Scientist: An aspartate sits beside a lysine in a proline-rich loop of our target, an Imm33 domain-containing immunity protein from Burkholderiales.

Target sequence: MSTLPRPDAPSPVLTGPGRCLATDKVVVDRQPVRFMYREAPMFAEDSGWRFLAGTESDEYMENPKHQRAHDLTVLASHDPSIVPHLEAPVGAAFQKPVKDGPFEDAGDWEADED

Starting antibody Fv: VH: QVQLQESGPGLVAPSQSLSITCTVSGFSLTDYAVNWVRQPPGKGLEWLGMITDEGDTGYNSALKSRLSISKDNSKSQVFLKMNSLHTDDTARYYCARATYGPFSYWGQGTTLTVSS VL: DIVLTQSPASLSASVGETVTITCRASGNVVKYVAWYQQKQGKSPQLLVYYALLLADGVPSRFSGSGSGTQYSLKINSLQPDDFGSYYCQHIGSYSSTFGGGTKLEIK

Co-folded model of the target and the binder:
Amino acid sequence: MSTLPRPDAPSPVLTGPGRCLATDKVVVDRQPVRFMYREAPMFAEDSGWRFLAGTESDEYMENPKHQRAHDLTVLASHDPSIVPHLEAPVGAAFQKPVKDGPFEDAGDWEADED
Amino acid sequence: QVQLQESGPGLVAPSQSLSITCTVSGFSLTDYAVNWVRQPPGKGLEWLGMITDEGDTGYNSALKSRLSISKDNSKSQVFLKMNSLHTDDTARYYCARATYGPFSYWGQGTTLTVSS
Amino acid sequence: DIVLTQSPASLSASVGETVTITCRASGNVVKYVAWYQQKQGKSPQLLVYYALLLADGVPSRFSGSGSGTQYSLKINSLQPDDFGSYYCQHIGSYSSTFGGGTKLEIK
């Protein structure tokens, strides 16, 4: 009898390029994903997806070692709420207003805003 | 080890107020949202409202004028208050923890009967 | 407010059959749909979340599908333990809605 969401459930929507970038806040510190966006692929098998906990300071993000490549299946197992959005095109961005709620379109957000 | 348990008055007269307590263990209310759901006898589930880890609330729009949800993080308790009770409020009342959205842990529920 | 219309309201089927329960949303819910089983006298239990994913311990004969406004729960090779009520749910940021339920009776 299950009392928790299944953390290792793969998704059919993961049939394309299967890699992404995520910050150590998400992967090492195990914080939920609260921000995700898709940019042009930059490396082999890159889906273009980038995942943040939303707690990363500008200083934290300036350190390139804080963001690393992972399989999308690792991210989907950690925070399954990303799964409904993985087919969105390059340029899409989503944010959670509530940690345990759905993502919403991030609106006018753009990568690398100052 | 995650547990939620509801406790309430059992029987209440119409027009009075209800207060039901959800006591949680195995997790912190500063980390997870808690939701309230009721089920009238022989009928379906009705979402009532929720309180987030940060203390923000949301309510079923049809019942919002009569509902108030609050919590005490240090006591691991969430409170549901409902005013102006009717016999239609007779139901089993559940609290549930959201885990990445869905309600993965539920209490046993407590029955409220509203009757003269 | 999102309204979920669940069908059928009740269903009788034999052990070993395959059944499908549907849930139609009044607007696009972007796969933020969960499915619960409730056995008589018990609390609801999560089966499927985000339309597709099985909760821990749920047998693989259960599966969810759908997108947009149309979602389904499929139960292959029905077992006696599957008797009970089933509910779909939409999860919003500060709100939620349940479907009206489907009572599954085993012949």

Colleague: These structures and effects come from a prediction model, so real binding may differ. Numbering is sequential along each chain; H: and L: mark the antibody's heavy and light chains, and unprefixed residues are the target's.

Scientist: Does L:Tyr32Lys + L:Leu53Asn strengthen binding? In CDR-L1, L:Tyr32 lies against Pro84, His85 and Pro102, hydrogen-bonding to His85 and the Ser81 and Phe103 backbones. L:Leu53 grazes Pro80 and Val83.

Colleague: No, predicted binding weakens greatly. No reliable pose emerges, but lysine probably cannot replace the tyrosine's bonds and packing.

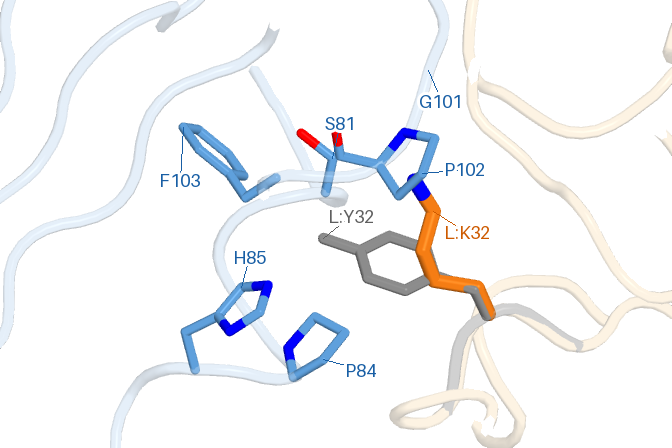
L:Tyr32Lys overlaid on the earlier pose near His85 and Pro102, with old side chains gray, new orange and target residues blue. Dashes in these pictures mark polar contacts in a single prediction; some don't hold up in repeat predictions, and the text doesn't count them.

Scientist: What is the impact of L:Val30Ile + L:Gly92Ser? The valine brushes Pro84 and His85; the CDR-L3 glycine, Gly101 and Pro102.

Colleague: Strongly negative, most likely. The placement becomes uncertain; perhaps position 92 has little room.

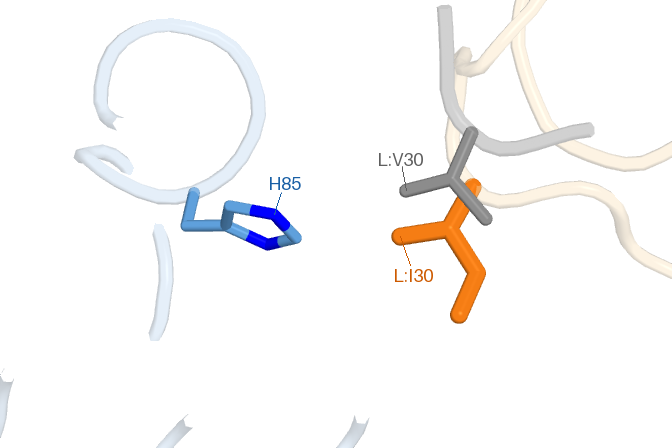
L:Val30Ile beside His85.

Scientist: Would H:Asp53Trp + L:Ile91Gly loosen the hold? The CDR-H2 aspartate salt-bridges Lys99, and the isoleucine skims Pro102.

Colleague: Yes, it is expected to loosen. There is no dependable pose, though tryptophan necessarily forfeits the charge pair.

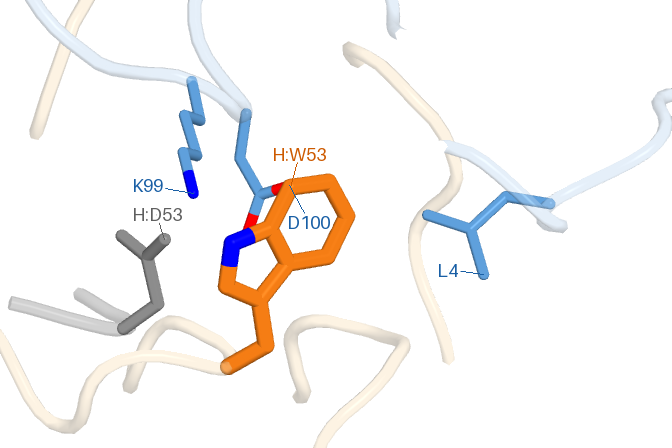
H:Asp53Trp near Lys99 and Asp100.

Scientist: Does H:Ala33Asn + L:Val30Ile bind more strongly? The CDR-H1 alanine just reaches Asp100, and the valine Pro84 and His85.

Colleague: No, modelled binding weakens. The geometry is unresolved, but asparagine may crowd the Asp100 loop.

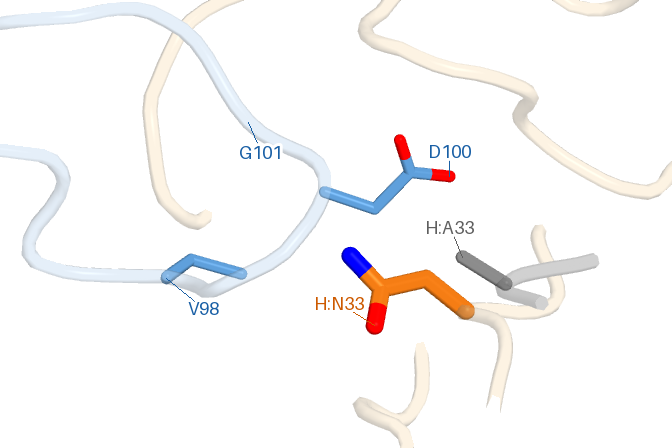
H:Ala33Asn near Val98 and Asp100.

Scientist: How about H:Ala33Asn + L:Tyr32Arg, changing that alanine and the tyrosine bonded to His85?

Colleague: Very negative, most likely, with no settled pose. Both mutants with a positive L:32 fare badly, suggesting a poor match for His85, though each has another substitution.

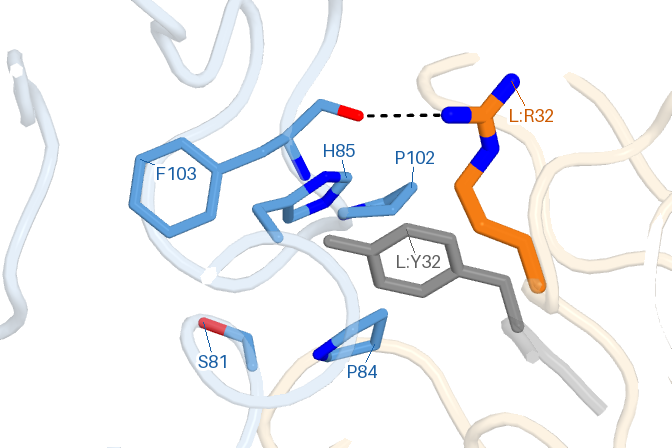
L:Tyr32Arg near His85 and Pro102.

Scientist: Would H:Gly101Ser + L:Ser93Ala loosen the grip? The CDR-H3 glycine bonds backbone to backbone with Asp100; the serine hydrogen-bonds to Glu104.

Colleague: Yes, sharply, in the prediction. No pose is trustworthy, but alanine lacks the hydroxyl, and replacing glycine may strain the loop.

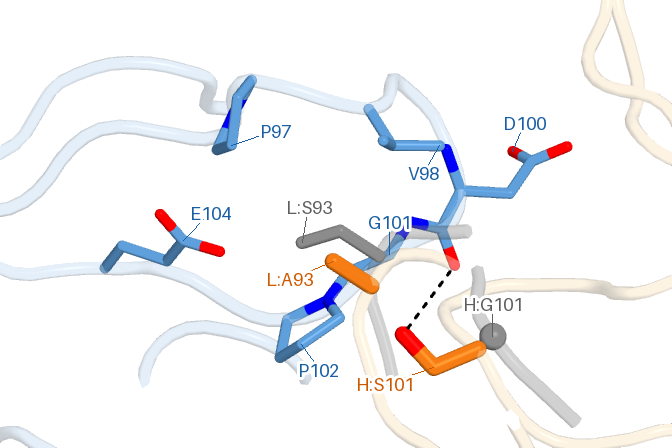
H:Gly101Ser + L:Ser93Ala near Asp100 and Glu104.

Scientist: Does H:Tyr32Arg + H:Tyr100Ser strengthen binding? H:Tyr32 hardly meets Asp100, while H:Tyr100 rests on Pro32 and Asp79.

Colleague: Yes, stronger binding is predicted, making this the best design so far. The pose shifts: H:Arg32 salt-bridges Asp100, despite nearby Lys99, and H:Ser100 makes a backbone hydrogen bond with Asp100. Engaging that aspartate plausibly outweighs the lost packing.

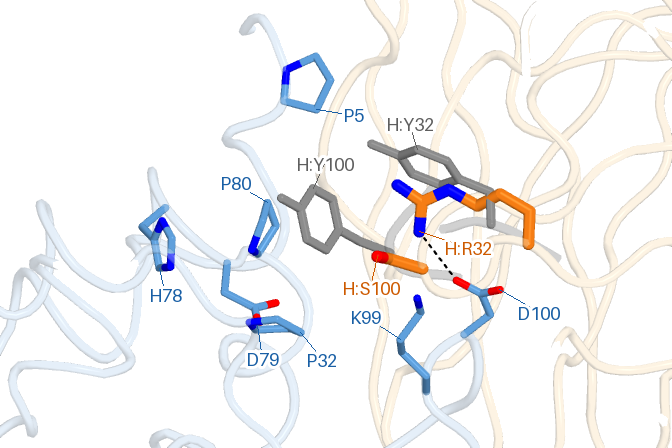
H:Tyr32Arg + H:Tyr100Ser near Asp79, Lys99 and Asp100.

Scientist: On that design, what does L:Gly92Met + L:Ser93Tyr do? The glycine grazes Pro102, and the serine bonds to Glu104.

Colleague: It most likely does great harm. The pose is unclear; two bulky side chains may not fit here.

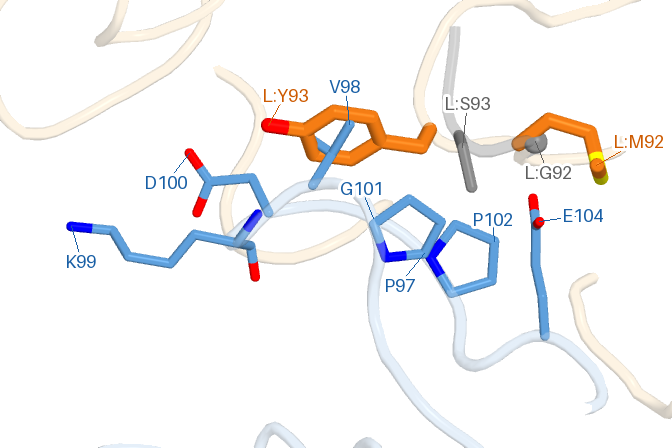
L:Gly92Met + L:Ser93Tyr overlaid on the earlier pose near Pro102 and Glu104.

Scientist: Would H:Arg32Tyr + H:Ala33Asp loosen the hold? The arginine pairs with Asp100, to which the alanine makes a backbone hydrogen bond.

Colleague: Yes, the modelled hold loosens greatly. No convincing pose remains, but removing a positive charge and adding a negative one probably repels Asp100.

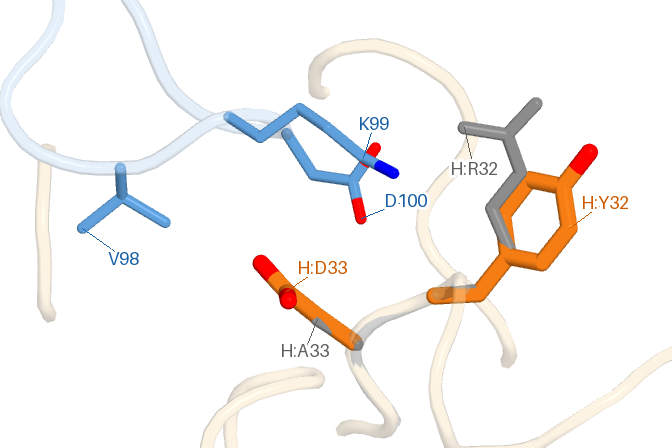
H:Arg32Tyr + H:Ala33Asp overlaid on the earlier pose near Lys99 and Asp100.

Scientist: Does H:Ala98Arg + L:Tyr32Glu bind more strongly? The CDR-H3 alanine brushes Asp100; the tyrosine still spans Ser81, Pro84, His85, Pro102 and Phe103.

Colleague: Yes, predicted binding strengthens, and both substitutions carry forward. In a shifted pose, H:Arg98 salt-bridges Asp100 and bonds to its backbone, H:Arg32 now only packs there, and H:Asp31 gains a salt bridge to Lys99. L:Glu32 keeps a His85 hydrogen bond and Pro102 contact. Better charge matching may explain the gain.

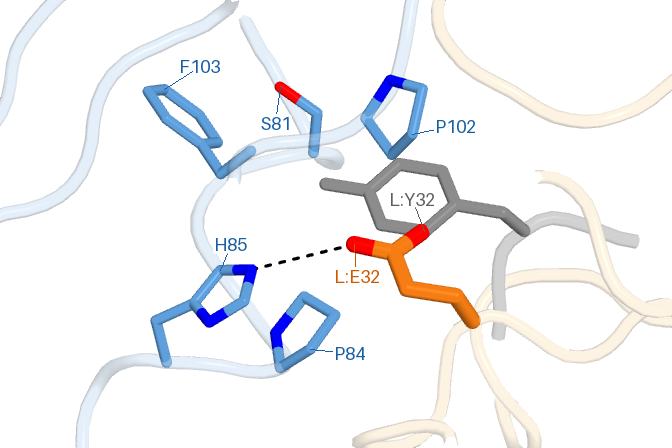
L:Tyr32Glu near His85 and Pro102.

Scientist: What is the effect of L:Leu53His + L:Tyr94Ser? The CDR-L2 leucine skims Pro10, Pro12, Pro80 and Val83; the tyrosine leans on Val98.

Colleague: Strongly negative, most likely. The placement is unreliable, but these greasy patches probably prefer nonpolar cover.

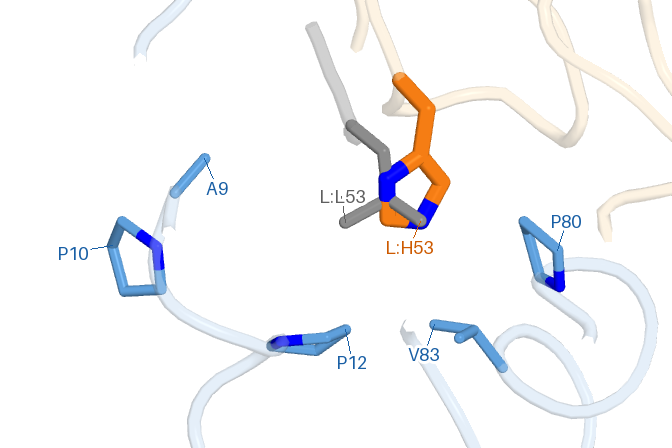
L:Leu53His near Pro12, Pro80 and Val83.

Scientist: Would L:Gly92Trp + L:Ser93Asn loosen the hold, replacing the glycine by Pro102 and the serine bonded to Glu104?

Colleague: Yes, a large loss is predicted. The pose moves, with tryptophan against Glu104 and asparagine against Pro97, Val98 and Pro102, bonding to the last one's backbone. These contacts apparently cannot offset the displacement and lost Glu104 bond.

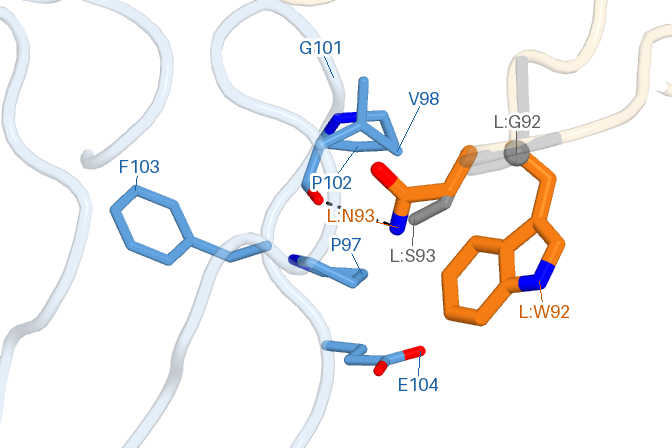
L:Gly92Trp + L:Ser93Asn near Pro102 and Glu104.

Scientist: Does H:Asp31Tyr + L:Glu32Phe strengthen binding? The aspartate pairs with Lys99; the glutamate bonds to His85 and touches Pro102.

Colleague: No, computed binding is much weaker. Tyrosine lies against Lys99, and phenylalanine against His85, Pro102 and Phe103. Packing seems a poor trade for the two polar links.

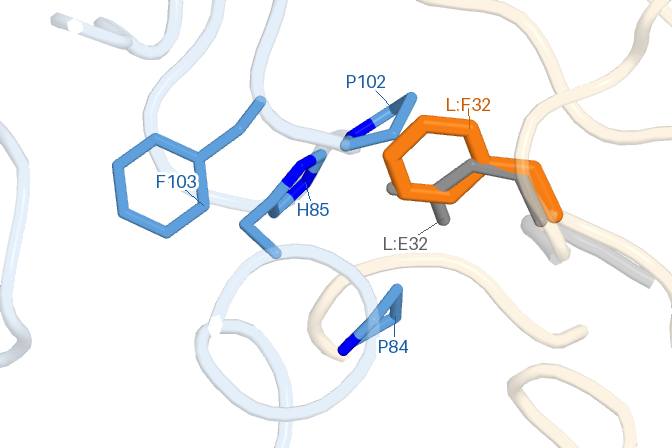
L:Glu32Phe near His85, Pro102 and Phe103.

Scientist: How do the reversions H:Ser100Tyr + L:Glu32Tyr fare? The serine shares a backbone bond with Asp100, and the glutamate holds His85.

Colleague: Poorly, most likely. Both tyrosines recover their original contacts, but H:Arg98 loses its bond to the Asp100 backbone. A ring at H:100 may disturb that network.

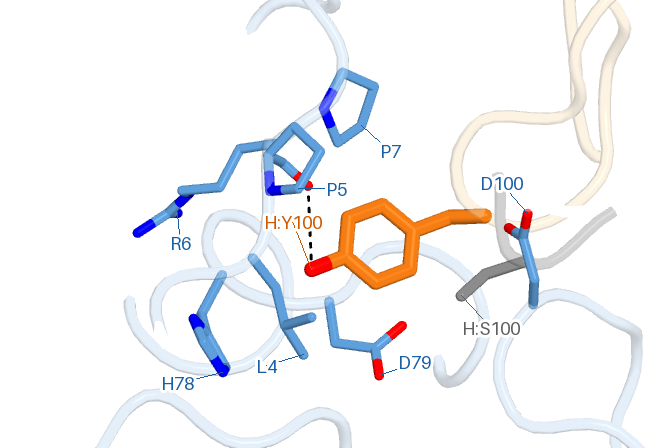
H:Ser100Tyr near Asp79 and Asp100.

Scientist: Would H:Ala33Gly + L:Val30Ile loosen the hold? The alanine has its backbone bond with Asp100; the valine grazes Pro84 and His85.

Colleague: No, it is predicted to tighten, giving the best design so far. Glycine keeps the bond, isoleucine packs against His85, Phe94 and Glu104, and L:Glu32 gains a bond to the Phe103 backbone. Isoleucine also appears in two weaker mutants, so any benefit probably depends on the accompanying residues.

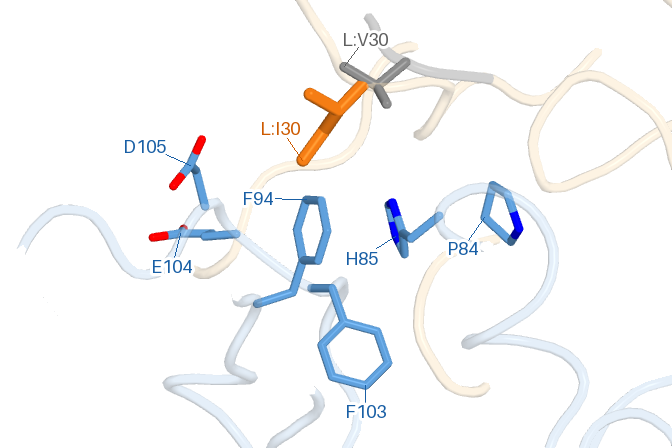
L:Val30Ile near His85, Phe94 and Glu104.

Scientist: Does H:Phe27Leu + H:Asp31Asn improve on that? The phenylalanine has no stable target contact; the aspartate salt-bridges Lys99.

Colleague: No, predicted binding weakens. Leucine makes no lasting contact either, and asparagine only brushes Lys99 and Asp100, suggesting the charge matters.

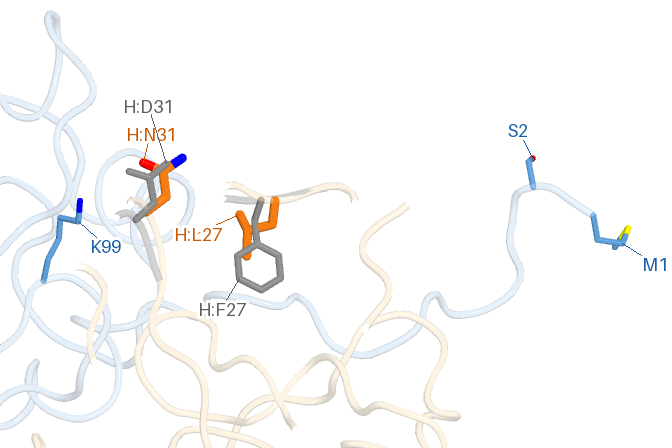
H:Phe27Leu + H:Asp31Asn near Met1, Ser2 and Lys99.

Scientist: What is the impact of H:Asp53Trp + H:Ser100His? The aspartate pairs with Lys99, though close to Asp100; the serine bonds to Lys96 and the Asp100 backbone.

Colleague: Negative, most likely. Histidine keeps both bonds and adds one to the Lys99 backbone, but tryptophan merely rests on Lys99, and H:Arg98 and H:Gly101 lose their bonds to the Asp100 backbone. Those losses probably dominate.

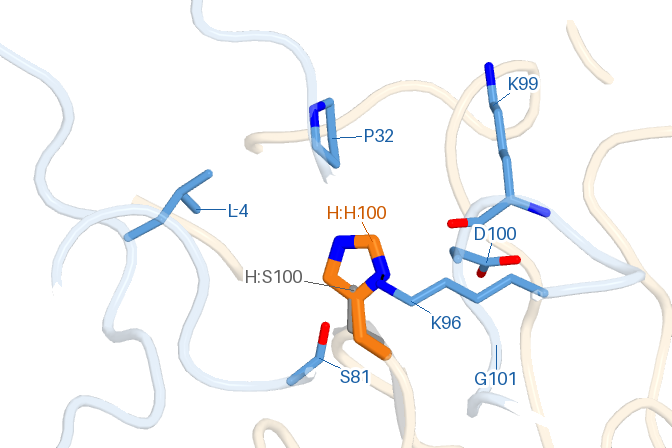
H:Ser100His near Lys96, Lys99 and Asp100.

Scientist: Which design is best overall?

Colleague: The one carrying H:Tyr32Arg + H:Ala33Gly + H:Ala98Arg + H:Tyr100Ser + L:Val30Ile + L:Tyr32Glu. Its predicted binding is far better than the start's, with moderate confidence in the interface.

Final sequence: VH: QVQLQESGPGLVAPSQSLSITCTVSGFSLTDRGVNWVRQPPGKGLEWLGMITDEGDTGYNSALKSRLSISKDNSKSQVFLKMNSLHTDDTARYYCARRTSGPFSYWGQGTTLTVSS VL: DIVLTQSPASLSASVGETVTITCRASGNVIKEVAWYQQKQGKSPQLLVYYALLLADGVPSRFSGSGSGTQYSLKINSLQPDDFGSYYCQHIGSYSSTFGGGTKLEIK

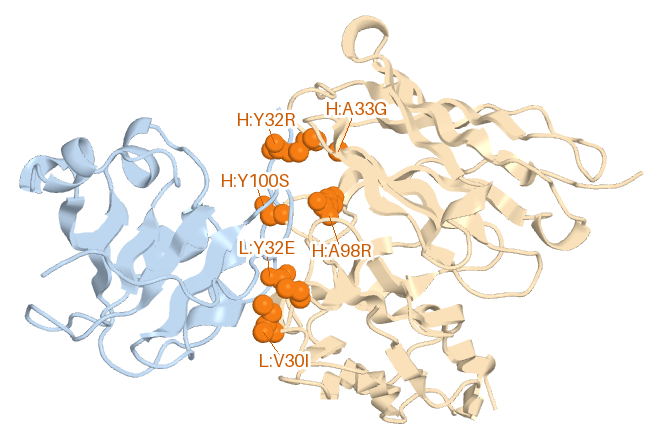
The final complex, with the target pale blue, the binder pale orange and changed side chains as orange spheres.

Scientist: So what does this target want?

Colleague: Substitutions come in pairs, so individual credit is uncertain. The predictions favor arginines at H:32 and H:98 around Asp100, with small residues at H:33, H:100 and H:101 making backbone bonds to it, and aspartates at H:31 and H:53 for Lys99.

On the light chain, they favor glutamate at L:32 for His85, glycine at L:92 and serine at L:93 for Glu104. Hydrophobic or aromatic side chains at L:30, L:53 and L:94 cover Phe94, Val83 and Val98, respectively. They argue against a positive L:32, an acidic H:33, bulk at L:92, and trading salt bridges for aromatic packing.